Researcher: Two sequences to start from. The target is an AbrB/MazE/SpoVT family DNA-binding domain-containing protein from Bacteria: MKNEFEDDLIIVPVPPLVAVLLNLEKKKGSSLTEGEVLEARDNAVCIALPKGVCDAIAESRGYNDIDPERAWEEWVEIRSSLQAGSDS
The binder is a minibinder of 89 residues, and this is its starting design: SLEIIEELLRRLRKRGANLYFERVTKDGNIVEVDLRIERDGEDKYLTVILRKDENGIYKASSKKFDTRDPENLKIKRIILAYLLKGLNQ

Computed backbone of the complex, before any changes:
Amino acid sequence: MKNEFEDDLIIVPVPPLVAVLLNLEKKKGSSLTEGEVLEARDNAVCIALPKGVCDAIAESRGYNDIDPERAWEEWVEIRSSLQAGSDS
Amino acid sequence: SLEIIEELLRRLRKRGANLYFERVTKDGNIVEVDLRIERDGEDKYLTVILRKDENGIYKASSKKFDTRDPENLKIKRIILAYLLKGLNQ
């Protein structure tokens, strides 16, 4: 008997870290600093999920969340994309 | 369970880290776990906050742990995963 679904668990922020950062930036009224982004990552409320479940959730919601190990880099990329789209 | 804790310890030892449970406190739906992690001759302290939601599912957050070191971030995530696995089974 083989249980392929029992792979290592992935720690997933709830709500997604990207959503947390968007809300923090809106409340702040200016761009988050690297320290603020990393602090939000470190304070995030998380659950543990198998990778297959994480992939299904990301597909259902239409985007991948920020990788915690590259939180600042990925946030900067996302912020740049949002600013370009709302430049008008 | 004890099996989950034993596996957690094995995984941490492979990364050169030893885990010591310092204190566990409970206040309603909140469990606070104070941990000491020994790595490379240094002690680091991690506090894990486990909060049970209205559906009976525990979620985790943490404090007191410097995760700017990528290895510390990985160690923390291993710890959180196994604590949540043990509590939500």
Where does the binder sit?

Modeller: Mostly on two target strands, Leu9 to Ile11 and Cys46 to Ala48, with a polar rim at Arg41, Asp42 and Glu69. The binder's helix 2 supplies Leu73, Lys74, Lys76, Arg77, Leu80, Ala81, Leu84 and Lys85. Its strand 4 adds Lys59, Ala60 and Ser61, with Ala60 pairing backbone to backbone with the target's Cys46, and Thr67 follows in a loop. Structures and binding verdicts alike are computed here, not measured.

Researcher: The first round changes helix 2 with p.Leu84Tyr. How does it compare with the starting design?

Modeller: It is predicted to be strongly deleterious, so the starting design remains the running best. Leu84 packs against the target's Ile47 and Ala48. The model settles on no reliable pose for the tyrosine, so its contacts are unknown. One inference is that a larger, partly polar side chain suits this greasy spot poorly.

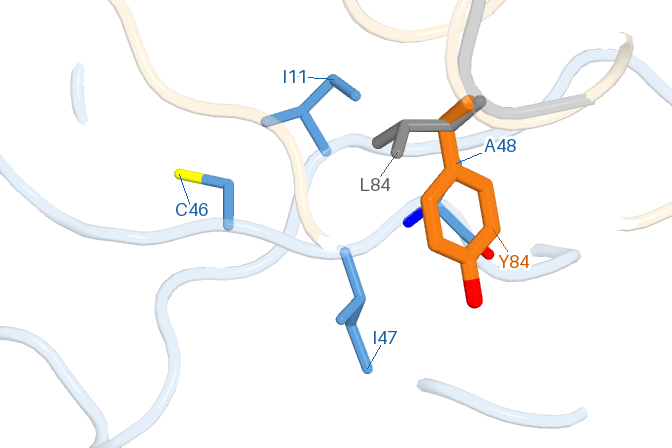
p.Leu84Tyr laid onto the earlier design's pose, old side chain gray and new one orange, with the target's Ile11, Cys46, Ile47 and Ala48 in blue. The close-ups each come from a single predicted structure, whose polar contacts are dashed; the text follows the consensus of the predictions, so the two can differ.

Researcher: The next round joins three mutations, p.Ser62Lys+p.Thr67Ile+p.Leu73Ile, in strand 4, the loop and helix 2. What happens?

Modeller: The trio is less likely to bind, by the model, and is not kept. In the running best, Ser62 only grazes the target's Asp42 and Asn43, Thr67 hydrogen-bonds to Arg41 and Asp42, and Leu73 packs on Arg41 and Glu69. The variant has no dependable pose. Isoleucine cannot make Thr67's side-chain hydrogen bonds, which may contribute, but the three effects can't be separated.

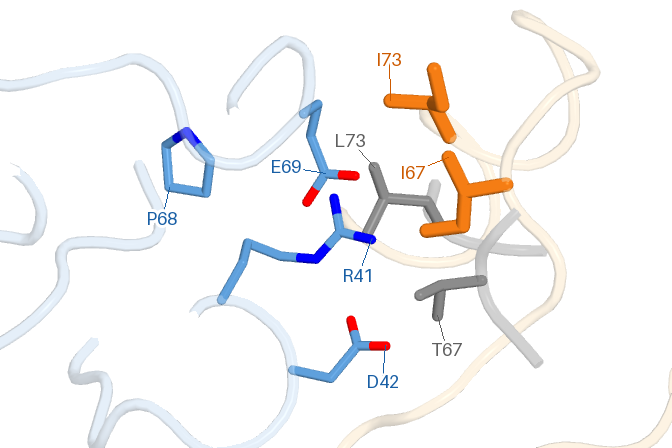
p.Thr67Ile and p.Leu73Ile beside the target's Arg41, Asp42, Pro68 and Glu69.

Researcher: Still from the starting design, take p.Leu73Phe+p.Arg77Leu+p.Lys85Arg, all in helix 2.

Modeller: This combination is predicted to be beneficial and becomes the running best. Phe73 keeps Arg41 and Glu69 and adds the target's Pro68. Leu77 gives up arginine's hydrogen bond to the backbone of Ile11 and its contact with Pro68, but still packs on Ile11 and now touches Glu69. Arg85 stays on Leu9, as the lysine did. Lys74 loses Glu69 and Lys76 its salt bridge with Asp42, so the gain comes despite lost polar contacts. Larger nonpolar surface is a plausible reason, though no single mutation can claim it.

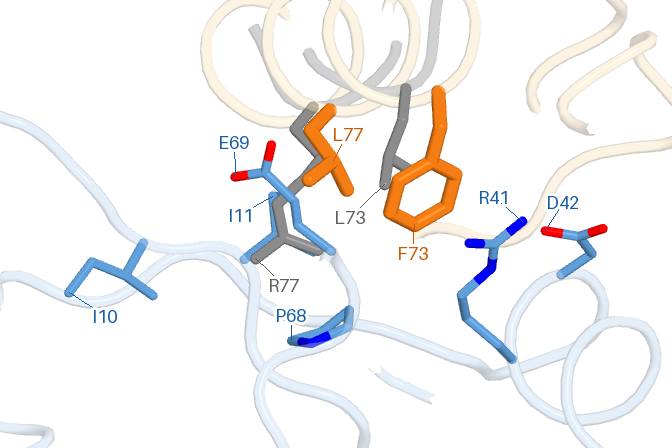
p.Leu73Phe and p.Arg77Leu with the target's Ile10, Ile11, Arg41, Asp42, Pro68 and Glu69.

Researcher: With those three carried forward, what does p.Leu80Tyr do, one helical turn before Leu84?

Modeller: By the model it is more likely to bind, and it joins the running best. Leu80 packs on the target's Ile11; Tyr80 holds that contact and reaches Cys46 as well. The longer aromatic side chain probably covers more of the surface between the two strands.

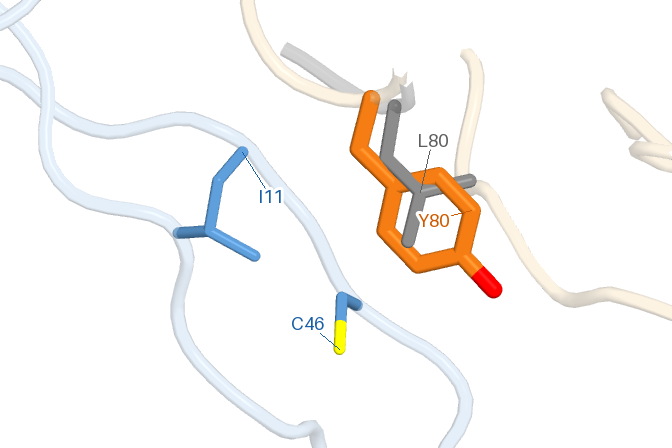
p.Leu80Tyr beside the target's Ile11 and Cys46.

Researcher: And its neighbour, p.Ala81Tyr?

Modeller: Predicted to be neutral, so alanine stays. Ala81 packs on the target's Ile11, while Tyr81 covers Leu9 too, and the binder's Ile57 picks up Ile47. Those extra contacts bring no predicted gain, and the contact list doesn't say why.

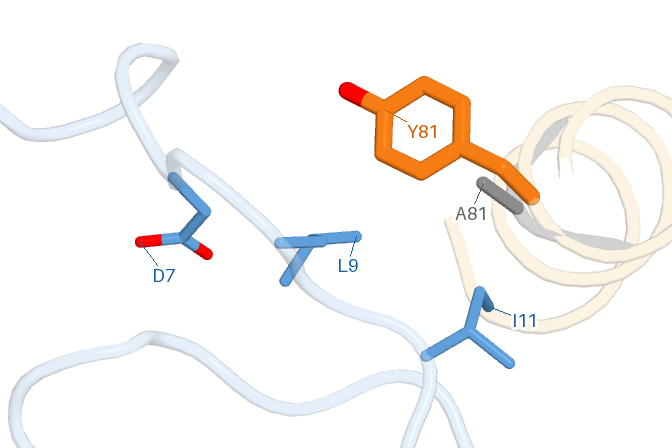
p.Ala81Tyr with the target's Asp7, Leu9 and Ile11.

Researcher: Moving to helix 1, what about p.Arg11Met?

Modeller: No real change is expected, and the running best stands. Arg11 makes only glancing contact with the target's Glu4, Phe5 and Glu6, and Met11 makes no steady contact at all. So peripheral an arginine probably contributes little, even near two acidic residues.

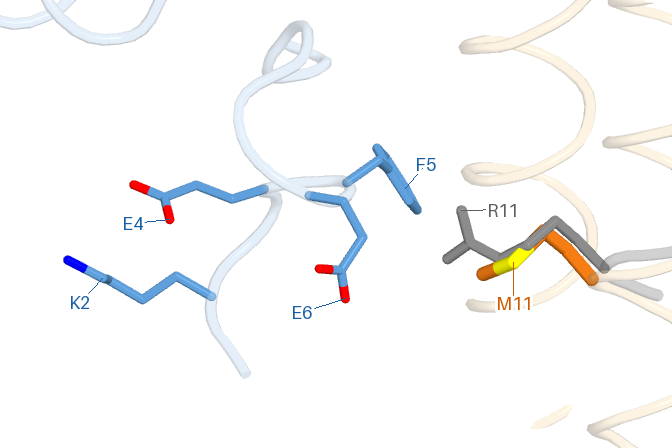
p.Arg11Met near the target's Lys2, Glu4, Phe5 and Glu6.

Researcher: Ser62 comes up again, this time alone, as p.Ser62His in strand 4.

Modeller: That one is predicted to be deleterious and is dropped. Serine merely brushes the target's Asp42, whereas His62 packs on it and hydrogen-bonds to its backbone. On contacts alone it looks like an improvement, so they don't explain the verdict.

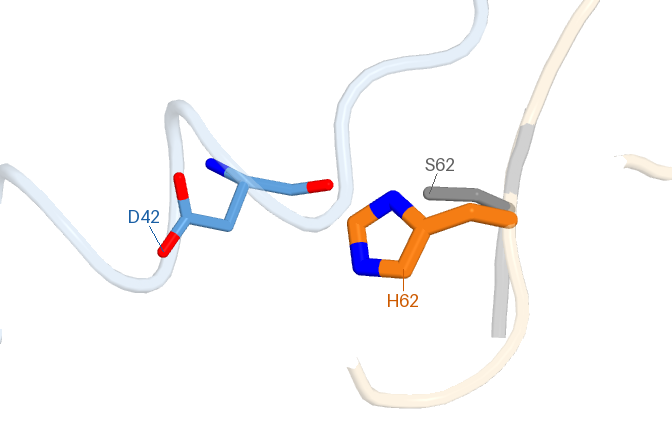
p.Ser62His beside the target's Asp42.

Researcher: Next is a charge reversal in helix 2, p.Lys76Glu.

Modeller: It is far less likely to bind, by the model, and lysine stays. In the running best, Lys76 hydrogen-bonds to the backbone of the target's Asp42. The model gives no trustworthy pose for Glu76, but a negative side chain close to an aspartate would be expected to meet repulsion.

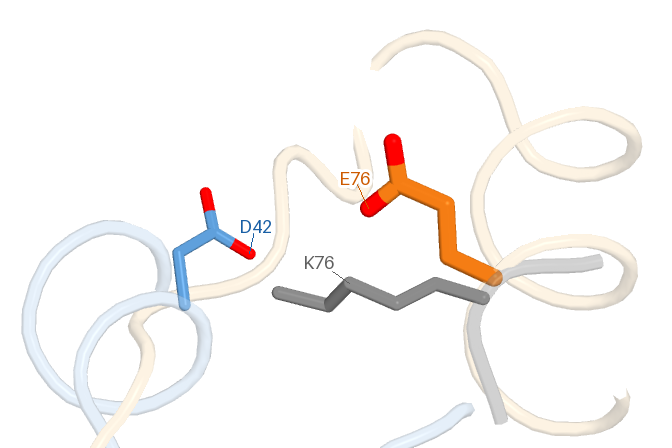
p.Lys76Glu laid onto the earlier design's pose, with the target's Asp42.

Researcher: The same charge swap in strand 1, then: p.Lys26Glu.

Modeller: Here it is predicted to be beneficial, and Glu26 enters the running best. Neither lysine nor glutamate has a steady contact with the target, so the interface offers no explanation. The effect must be indirect, if it is real.

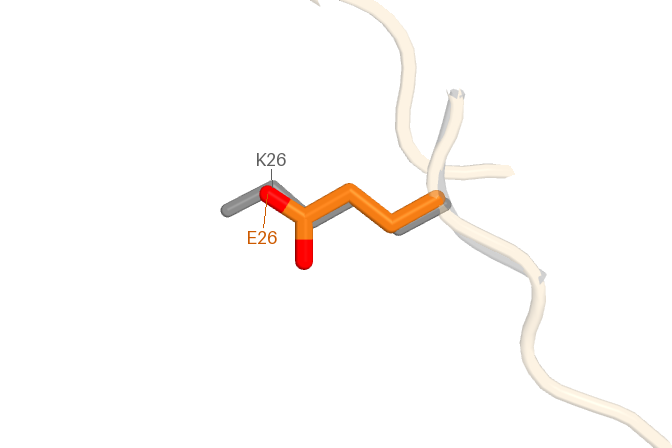
p.Lys26Glu, with no target residue close enough to be drawn.

Researcher: Back at position 80, p.Tyr80Phe removes only the hydroxyl.

Modeller: The model calls it neutral, so the tyrosine remains. Both side chains pack on the target's Ile11 and Cys46. That suggests the aromatic ring matters here more than the hydroxyl.

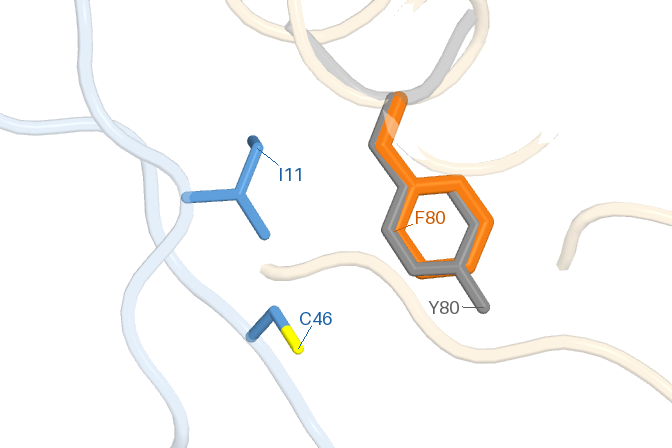
p.Tyr80Phe beside the target's Ile11 and Cys46.

Researcher: In strand 4, how does p.Lys59Tyr fare?

Modeller: About level with the running best, which is unchanged. Lys59 packs on the target's Val45 and Ile47; Tyr59 keeps both and adds Val14, and the binder's Ile57 gains Ile47. Lysine's long carbon chain may already serve this nonpolar patch well enough.

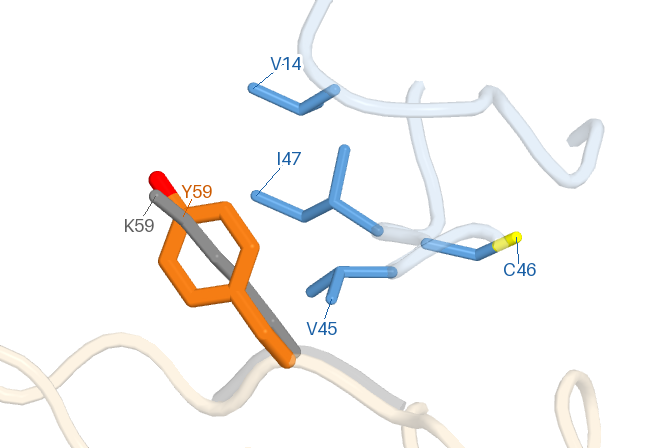
p.Lys59Tyr with the target's Val14, Val45, Cys46 and Ile47.

Researcher: Position 81 again, now with the side chain removed: p.Ala81Gly.

Modeller: Neutral once more, by prediction, and alanine is kept. Gly81 scarcely meets the target's Ile11, where Ala81 packs on it. Alanine's small methyl group probably adds little.

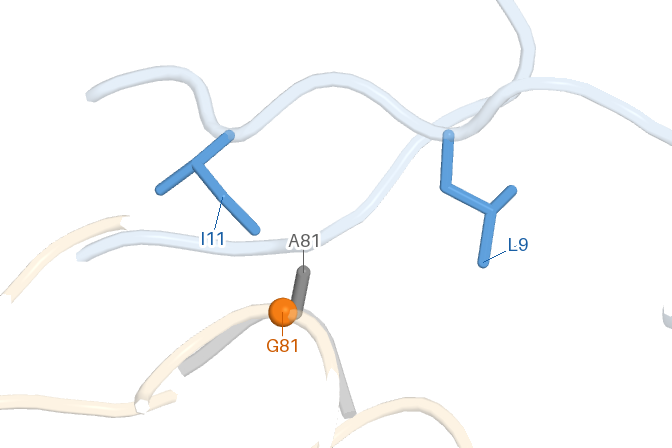
p.Ala81Gly near the target's Leu9 and Ile11.

Researcher: Another triple: p.Tyr58Phe+p.Lys59Arg in strand 4, with p.Phe73Met in helix 2.

Modeller: Together they are predicted to be deleterious, and none is carried forward. Tyr58 loses a slight touch on the target's Ile47, Arg59 packs on Val45 and Ile47 as lysine does, and Met73 still meets Arg41, Pro68 and Glu69. Thr67 shifts, gaining a backbone hydrogen bond to Arg41 but no longer packing on Asp42. Losing the aromatic ring at 73 may matter, but the round can't isolate it.

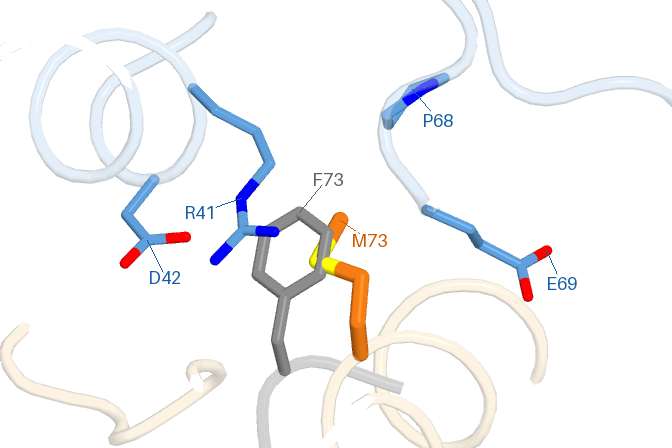
p.Phe73Met beside the target's Arg41, Asp42, Pro68 and Glu69.

Researcher: Does p.Leu77Met, further along the same helix, change anything?

Modeller: Not noticeably; it is predicted to be neutral, and leucine stays. Leu77 packs on the target's Ile11 and Glu69, and Met77 keeps only Ile11. Both are nonpolar and similar in size, which may be why the model barely distinguishes them.

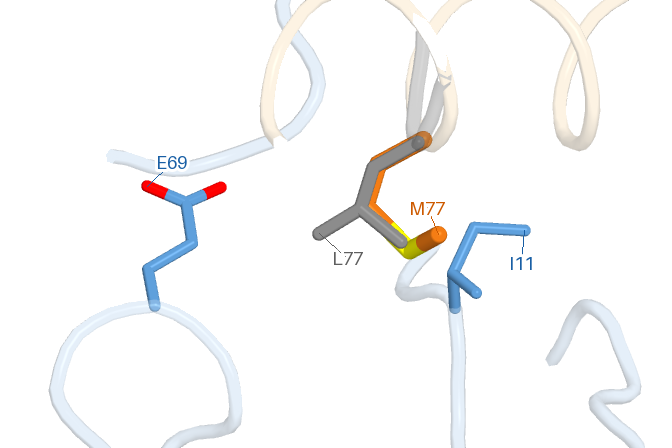
p.Leu77Met with the target's Ile11 and Glu69.

Researcher: A third substitution at position 81: p.Ala81Leu.

Modeller: This is predicted to be beneficial and replaces alanine in the running best. Leu81 packs on the target's Leu9 as well as Ile11, and the binder's Lys59 gains Val14. Tyr81 reached the same two residues without benefit, so contact alone isn't the answer; a wholly nonpolar side chain may suit these aliphatic neighbours better.

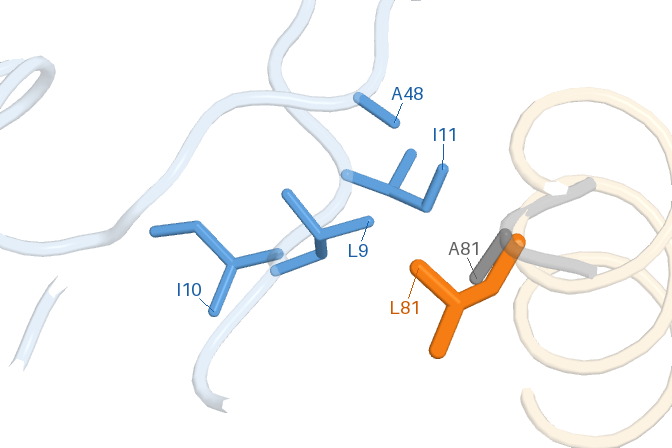
p.Ala81Leu with the target's Leu9, Ile10, Ile11 and Ala48.

Researcher: From there, consider p.Phe73Leu+p.Tyr80Leu+p.Leu81Val, all in helix 2.

Modeller: The set is less likely to bind, by the model, and the running best holds. Leu73 loses the target's Pro68 and Leu80 loses Cys46, while Val81 keeps Leu9 and Ile11 and adds Ile10. Elsewhere, Lys59 drops Val14, Thr67 trades packing on Asp42 for a backbone hydrogen bond to Arg41, and Lys76 swaps its hydrogen bond to Asp42's backbone for a salt bridge with Asp42. Less aromatic surface is a reasonable suspect, but the shares can't be divided.

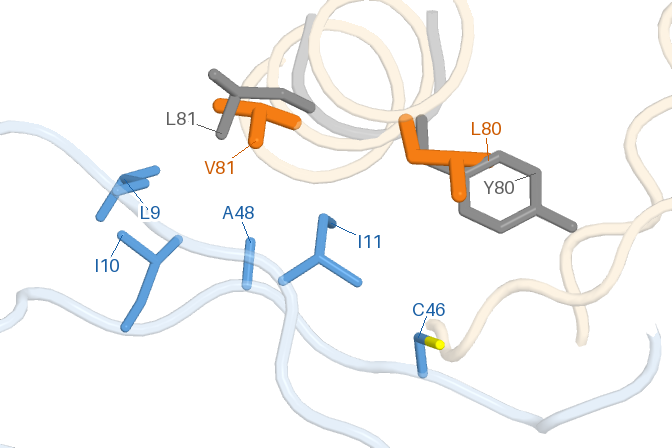
p.Tyr80Leu and p.Leu81Val with the target's Leu9, Ile10, Ile11, Cys46 and Ala48.

Researcher: So which design finishes as the overall best?

Modeller: The one with p.Ala81Leu added, which also carries p.Lys26Glu, p.Leu73Phe, p.Arg77Leu, p.Leu80Tyr and p.Lys85Arg. It is predicted to be far more likely to bind than the starting design, with a confident interface.
Final design: SLEIIEELLRRLRKRGANLYFERVTEDGNIVEVDLRIERDGEDKYLTVILRKDENGIYKASSKKFDTRDPENFKIKLIIYLYLLRGLNQ

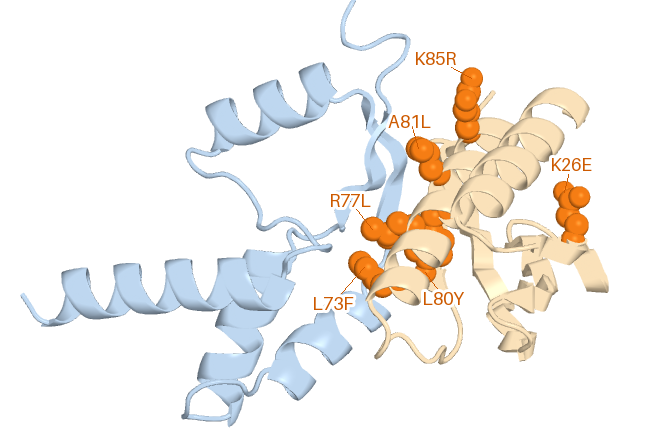
The whole final complex, target pale blue and binder pale orange, with side chains that differ from the start as orange spheres.

Researcher: What does this target want from a binder, then?

Modeller: The predictions favor a nonpolar helix face against the target's two strands, with polar groups at the rim. Position 80 wants an aromatic, Tyr or Phe, over Ile11 and Cys46. Position 81 does best with Leu against Leu9 and Ile11; Gly, Ala and Tyr there rank below it or show no gain. Position 84 should stay Leu on Ile47 and Ala48, since Tyr fares badly.

Researcher: And around the edges?

Modeller: Phe looks best at 73, by Arg41, Pro68 and Glu69, though every test there came in a group. Leu or Met serves at 77. Lys76 should keep its positive charge near Asp42; avoid Glu there. Thr67, which hydrogen-bonds to Arg41 and Asp42, is worth keeping, though its replacement was never tested alone. Lys59 works well and Tyr does equally, while Ser62 is best left alone: His is predicted to hurt despite its added contacts. That is the broader caution, since more contacts don't reliably mean better predicted binding, and Glu26 helps in the model without touching the target at all.